Q: Which surface of the glutaminase from Gulosibacter does this 80-residue minibinder cover, and what are the two chains?
Target sequence: MGEAQNHLRAVAAATATQLRAGGVAPEALGEFVAPRRRLLGTRPARIEQVGEVWRLGVLLLRASEPAEFLGAGPSLRAHEPPPILGYTSESARERDELRHAAIRGGFAEGTVVHYASTPLGVIDEASNPVSLRHGAVVVRWAAACSLQQATELESYVRERVDLIATARM
Starting design: HHFPPPPADGTAEESEAALRRVIREVKEENRDDDGLLYELDLLEAAYVPKIYAMAAAGEPLDWWVPFMSRLHRIVARHEP

Modelled complex:
């Protein structure tokens, strides 16, 4: 019970130490700010920076202390779209609105932003993306991943750290 | 998508070209998915140096299976 949370905390701290020592820069953690009605019109939605993280697949790791794993949400690159002539799909329109929201929140063009993260909460056999499997903390690396297919926490994190460290040399 | 593996006894440049082609094709099919694009950029940036390190060490260029396995896991994460 508390053992899973202690294990997560210990791995988070060790991983953050490792990433800092390796010179791996964190990326922006953003938060969606819904549009608001104002006296002089409507302030449109935006994504504002609220922290820094390393994205480790389905997990985010807070770069601030204390280090903490979060469930990863979506990511985007901030982008001001060109004038709209018509979208071929609703998903394309929604994507462009989110990318533009990051620009409105103060991100520079091209900045990677991770947003809509979630706390991990209680860790049990049914929780996602982190589960308990016979007393071991495991990571479900995709939505369709069964408990049997899940990877032990330290193995998952090691693989993701290797990937990000190599990619950002 | 079905990508043939490059020959293991080819050059590092041939392996890099095959890897970049796979990444480009998956990105083109998924231009609306910034999370997937992020993971694809990361994967490409990690594996190109690995190919050249294998070649410099005189090792067989056996990058394909682990690369494709990781690519499949990344794509599976981003399916609805």

A: It covers a mostly helical face of the target, bordered by strands and loops. The surface is rich in arginine, with a greasier patch along the helix near the end of the chain. In the starting design, the binder's second helix does much of the work. Its Asp34, Glu39 and Asp41 sit near target arginines, while Leu42, Ala45 and Ala46 pack against target Leu163, Ile164, Thr166 and Ala167. The third helix adds Arg70, Arg73 and Arg77.

Q: How far can any of this be trusted?

A: Structures and outcomes alike are computed: a structure prediction model's confidence in the interface stands in for the effect of each change, and nothing is measured. Whether any of these designs really binds is unknown.

Q: Start with Arg77Gln, on the binder's third helix. What's the verdict?

A: Favourable: binding is predicted to improve, and the change is carried forward. The binder's Arg77 bonds through its side chain to the backbone of target Gly57 and packs on Val58 and Ala142, but it also sits close to target Arg55, which carries the same charge. Gln77 keeps the bond to Gly57 and the packing on Val58, and gives up Ala142. The likely reason for the gain is that a neutral side chain ends the repulsion with Arg55.

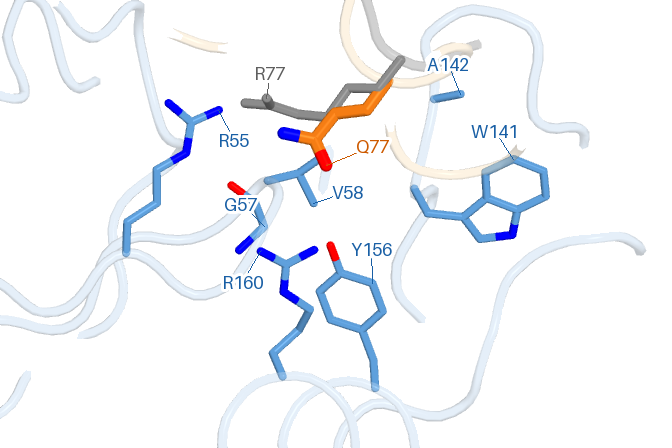
Arg77Gln on the binder, with the old side chain in gray, the new one in orange and target residues in blue, including Arg55, Gly57, Val58 and Ala142. Dashes in these pictures mark polar contacts in a single prediction; the description keeps to bonds found in a majority of the models.

Q: Next is Asp34Asn, on the second helix. Following this change, how does the binder compare with the running best?

A: It is predicted to bind far worse, so the running best stays as it is. Asp34 packs on target Leu76 and forms a salt bridge with target Arg99. Asn34 is almost the same size but has no charge, and the model no longer places the binder with confidence, so there are no new contacts to read. Losing the negative charge beside Arg99 is the probable cause.

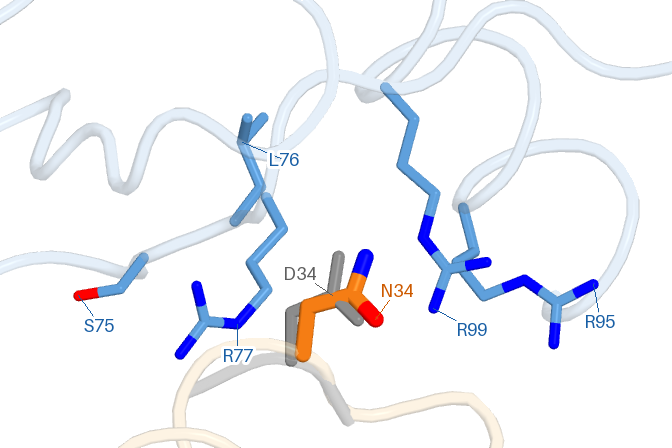
Asp34Asn on the binder, with the variant laid onto the earlier design's pose, near target Leu76, Arg77, Arg95 and Arg99.

Q: Now Pro49Lys, further along the second helix. Does this variant retain, exceed or fall short of the predicted binding of the running best?

A: It exceeds it, by prediction, and Lys49 is carried forward. Pro49 has no steady contact with the target. Lys49 packs on target Thr166 and Met169, and its side chain bonds to the backbone of Ala167 and Met169. Leu42 loses its packing on Ile164 in the same model. A plausible reading is that a long side chain reaches a part of the target that proline leaves uncovered.

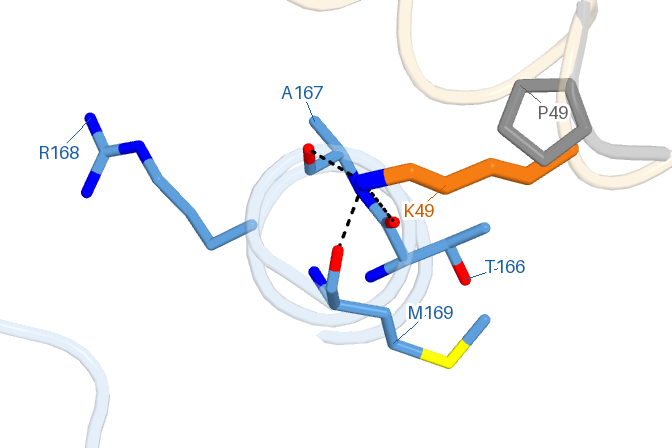
Pro49Lys on the binder, beside target Thr166, Ala167, Arg168 and Met169.

Q: Back to position 34, with Asp34Tyr. If this variant were made, would it lose grip on the target?

A: Yes, its grip is expected to loosen, and the running best keeps Asp34. In the running best, that aspartate also bonds to the backbone of target Arg77, besides packing on Leu76 and pairing with Arg99. Tyr34 still packs on Leu76, and it packs on and hydrogen-bonds to Arg99, but it carries no charge to pair with the arginine. Two salt bridges elsewhere go too: the binder's Asp41 with target Arg77, and the binder's Arg73 with target Glu159. Asparagine and tyrosine differ greatly in size, yet both do worse here, which points to the lost negative charge.

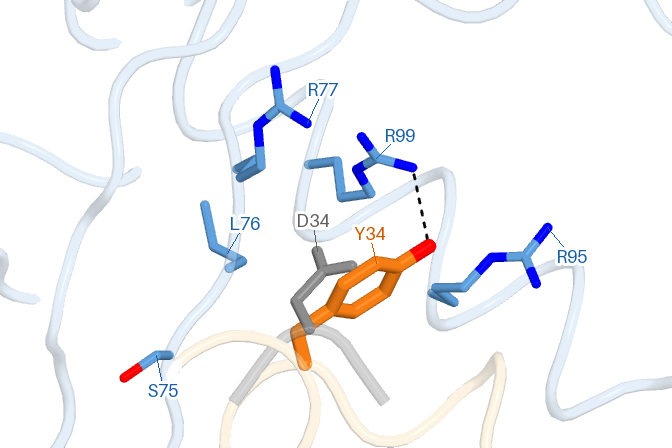
Asp34Tyr on the binder, near target Leu76, Arg77 and Arg99.

Q: What about Arg31Asn, in the loop just before the second helix? Does it weaken or strengthen the binder's grip?

A: It weakens it, and by a large margin in the prediction, so Arg31 stays. That is hard to read from the residue itself: Arg31 only brushes target Arg99, and Asn31 only brushes Ala143. The whole pose shifts, however. Phe3 now packs on target Leu163 and Thr166, and Asn30 bonds to Arg55, while Lys50 loses its salt bridge with Asp162 and Arg73 loses both its packing on Trp141 and its salt bridge with Glu159. The contacts show a rearranged interface, but not why this change triggers it.

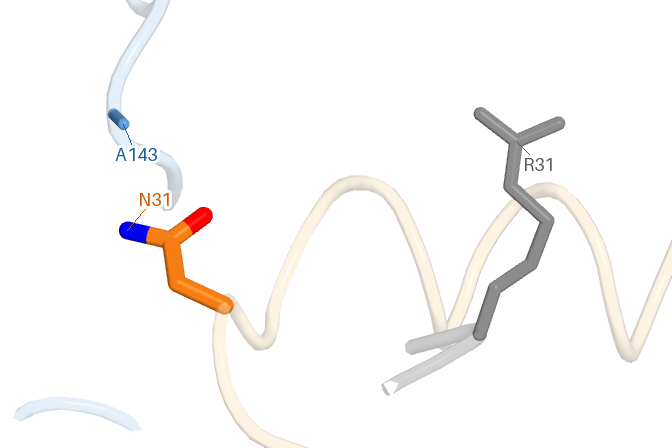
Arg31Asn on the binder, with the old binder laid onto the new pose, near target Ala143.

Q: Then Tyr38Asp, on the second helix. What's the verdict?

A: Favourable: the model predicts better binding, and Asp38 joins the running best. Tyr38 bonds to target Glu27 and packs on Glu27, Arg55, Val112 and His114. Asp38 drops all of that and forms a salt bridge with target Arg77, taking over from Asp41, which loses its own. Asp32 gains a backbone bond to Arg99, Glu39 packs on Arg55 and Leu42 on Leu163, while the salt bridges of Lys50 with Asp162 and Arg73 with Glu159 disappear. An acid probably suits this spot because target arginines lie close by, though the shifts elsewhere may contribute.

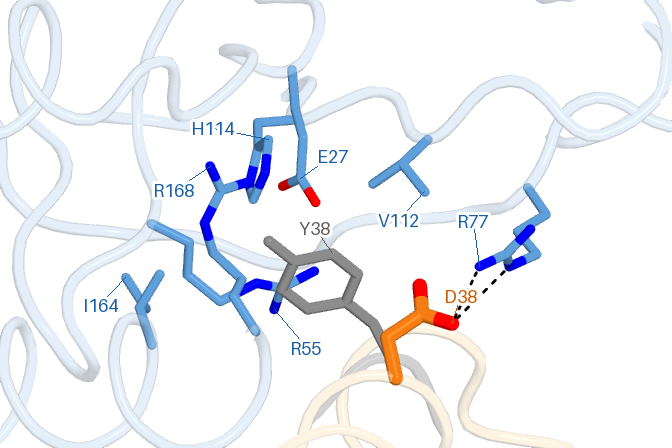
Tyr38Asp on the binder, among target Glu27, Arg55, Arg77, Val112 and His114.

Q: Arg73Gln is on the third helix. How does it compare with the running best?

A: It is predicted to bind comparably, so the running best is unchanged. Arg73 packs on target Trp141, and so does Gln73. In the running best, the arginine has no salt bridge to lose, which may be why its charge isn't missed.

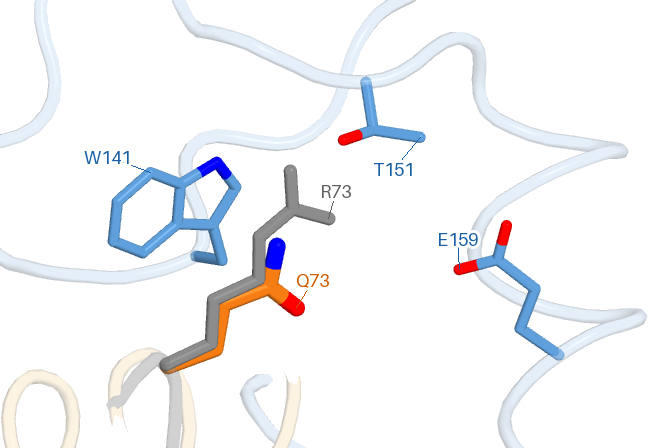
Arg73Gln on the binder, near target Trp141, Thr151 and Glu159.

Q: Consider Glu39Leu, on the second helix. Does it retain, exceed or fall short of the running best's predicted binding?

A: It falls far short, and Glu39 stays. The glutamate packs on target Arg55 and forms a salt bridge with target Arg160. With Leu39, the model finds no pose it trusts. Leucine is greasy and uncharged, so it can't pair with either arginine, and that is the likeliest explanation.

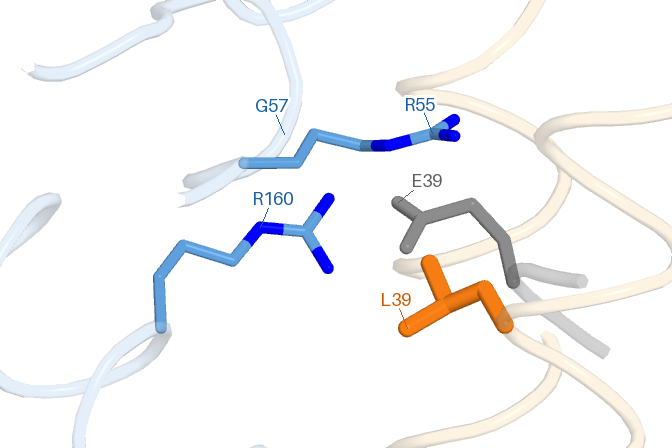
Glu39Leu on the binder, beside target Arg55, Gly57 and Arg160.

Q: Position 77 again, now Gln77Phe. Would this variant lose grip on the target?

A: No, its grip is predicted to stay the same, and the running best keeps Gln77. The bond to the backbone of Gly57 and the packing on Gly57 go, while Phe77 still packs on Val58 and adds Ala72. The new packing may make up for the lost bond. Like glutamine, phenylalanine puts no positive charge near Arg55.

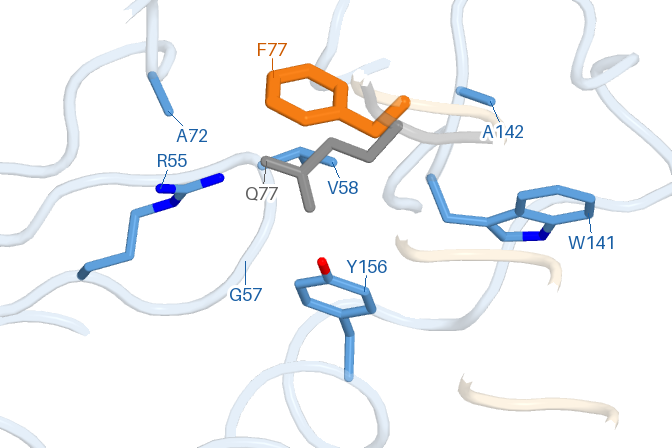
Gln77Phe on the binder, near target Arg55, Gly57, Val58 and Ala72.

Q: Does Lys50Ala, on the second helix, weaken or strengthen the grip?

A: Neither: the predicted grip is essentially unchanged, and Lys50 remains. Lys50 packs only on target Thr166, and Ala50 just grazes it. Arg73 regains its salt bridge with Glu159 in this model. The lysine seems to contribute little here, so trimming it costs little.

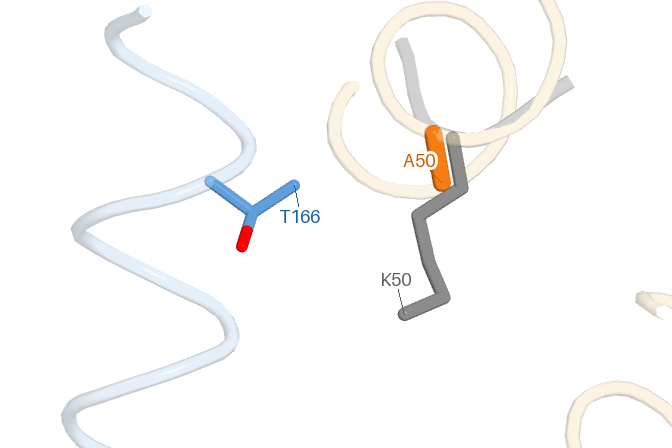
Lys50Ala on the binder, beside target Thr166.

Q: And Leu43Met, also on the second helix: what's the verdict?

A: Neutral. Predicted binding is unchanged, and so is the running best. Leu43 makes only marginal contact with target Leu163, and Met43 has no steady contact. Arg73 again pairs with Glu159, with no visible benefit. One greasy side chain replaces another at the interface's margin, so a small effect is unsurprising.

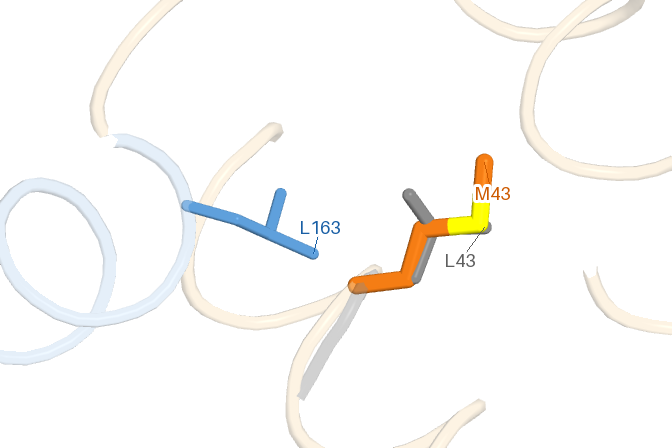
Leu43Met on the binder, near target Leu163.

Q: Following Gly35Leu, at the start of the second helix, how does the binder compare with the running best?

A: It is predicted to bind worse, and Gly35 stays. Gly35 lies lightly against target Arg55 and Ser75, whereas Leu35 packs on Ser75 and Val112. Arg73 also gains its salt bridge with Glu159. Against that, nearby Asp32 loses its packing on and salt bridge with Arg95, and its backbone bond to Arg99. The bulkier side chain may disturb this tight spot, but the contacts don't settle it.

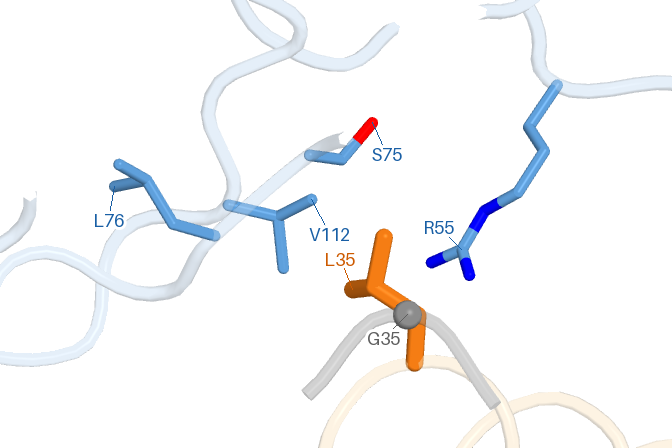
Gly35Leu on the binder, near target Arg55, Ser75, Leu76 and Val112.

Q: Now Lys49Phe. Does it retain, exceed or fall short of the running best's predicted binding?

A: It retains it, so Lys49 is kept. Phe49 loses the side-chain bonds to the backbone of target Ala167 and Met169, but still packs on Thr166 and Met169. Leu42 also gains packing on Ala167. Since lysine and phenylalanine score alike while proline does worse, coverage of Thr166 and Met169 probably matters more here than the bonds.

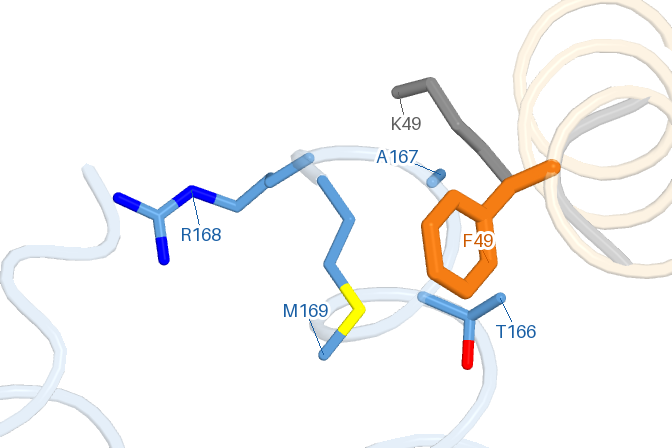
Lys49Phe on the binder, beside target Thr166, Ala167 and Met169.

Q: Would Asp32Asn, in the loop before the second helix, lose grip on the target?

A: No, the model expects the same grip, and the running best stands. Asp32 packs on and forms a salt bridge with target Arg95, and its backbone bonds to Arg99. Asn32 drops these and packs on Ala92, while Arg73 pairs with Glu159. So this acid appears dispensable, unlike Asp34. It also means that losing Asp32's contacts can't by itself account for the Gly35Leu result.

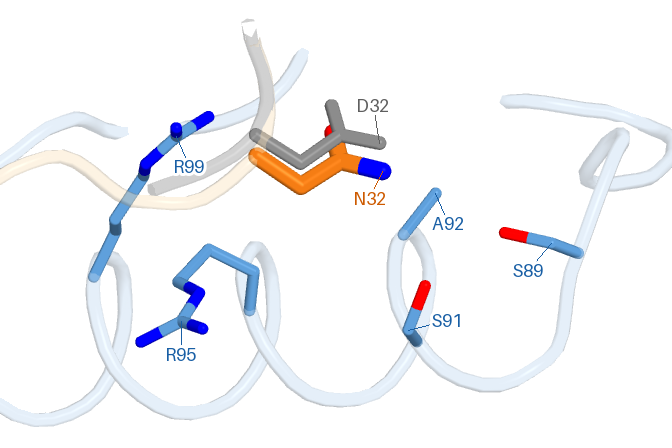
Asp32Asn on the binder, near target Ala92, Arg95 and Arg99.

Q: Does His72Tyr, on the third helix, weaken or strengthen the grip?

A: Neither, according to the prediction, and His72 remains. The histidine has no steady contact with the target. Tyr72 packs on target Trp141, one aromatic ring against another, yet the outcome doesn't move. Arg73 already packs on that tryptophan, so the extra contact may add little.

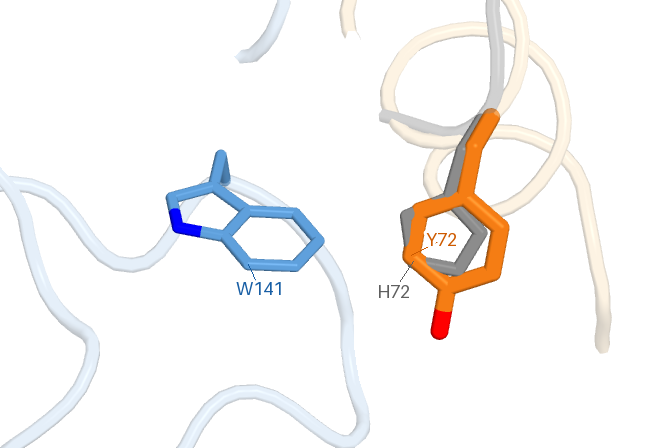
His72Tyr on the binder, beside target Trp141.

Q: Gln77Met returns to position 77. What's the verdict?

A: Neutral: binding is predicted to hold steady, and Gln77 stays. Met77 keeps the packing on target Gly57 and Val58 but loses the bond to Gly57's backbone. Arg73 gains its salt bridge with Glu159. As with phenylalanine, an uncharged side chain that packs here seems to be enough.

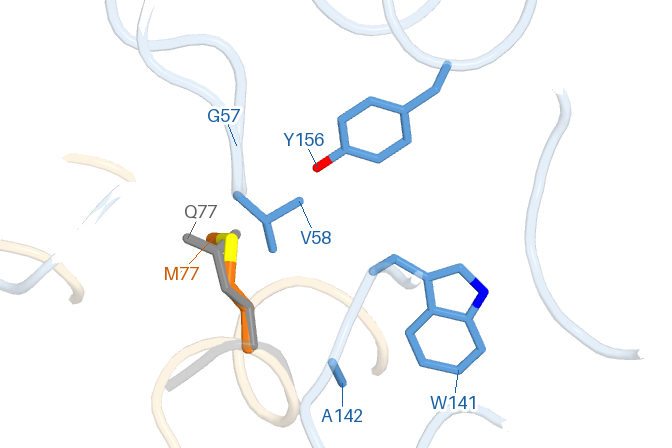
Gln77Met on the binder, near target Gly57, Val58 and Trp141.

Q: And Glu39Tyr: how does it compare with the running best?

A: It is predicted to bind far worse, so Glu39 stays. Tyr39 still packs on target Arg55, and it adds packing on Gly57 and a bond to that residue's backbone, displacing Gln77 from Gly57. Asp32 loses its backbone bond to Arg99, while Leu42 and Lys49 each pick up a contact. What goes missing at position 39 is the salt bridge with Arg160. Leucine and tyrosine both lack the charge, so its loss is the likeliest common cause.

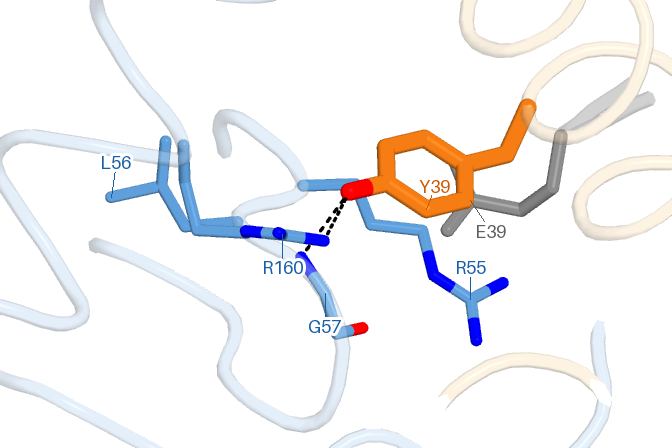
Glu39Tyr on the binder, near target Arg55, Gly57 and Arg160.

Q: Which design is the overall best, then?

A: The one carrying Arg77Gln, Pro49Lys and Tyr38Asp, which is predicted to bind far better than the starting design.
Final design: HHFPPPPADGTAEESEAALRRVIREVKEENRDDDGLLDELDLLEAAYVKKIYAMAAAGEPLDWWVPFMSRLHRIVAQHEP

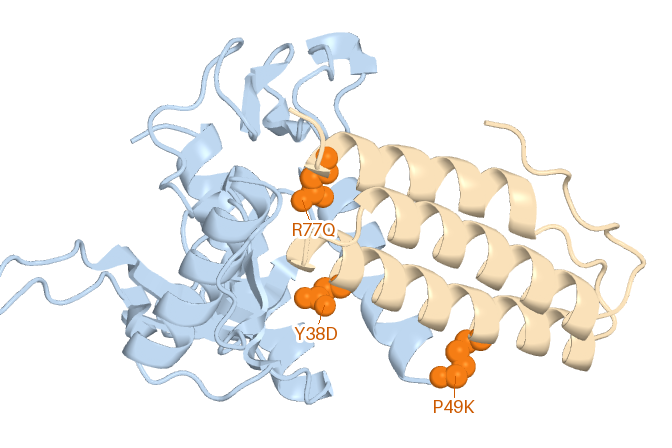
The whole final complex, with the target in pale blue, the binder in pale orange and the side chains that differ from the start as orange spheres.

Q: What does this target want from a binder?

A: Above all, the predictions favor negative charge facing its arginines. Asp34, beside target Arg99, and Glu39, beside Arg160, appear to carry the interface: every uncharged replacement tried at either position does worse, even when it packs well. Position 38 also favors an acid over tyrosine, with target Arg77 as its partner. Not every acid matters equally, since Asp32 can become asparagine at no predicted cost.

Near the end of the target's last helix, position 49 favors a side chain long enough to cover Thr166 and Met169, whether lysine or phenylalanine. Leu42, Ala45 and Ala46 pack alongside, but they are never varied, so their importance is untested. At position 77, the advice is to avoid positive charge near target Arg55; glutamine, methionine and phenylalanine all serve.

The predictions also favor keeping Gly35 and Arg31, although only one replacement is tried at each and the reasons stay unclear. Positions 43, 50, 72 and 73 tolerate the changes tried. The broader lesson is that a new contact isn't automatically a gain: what counts is whether it suits the target there, and what is given up for it.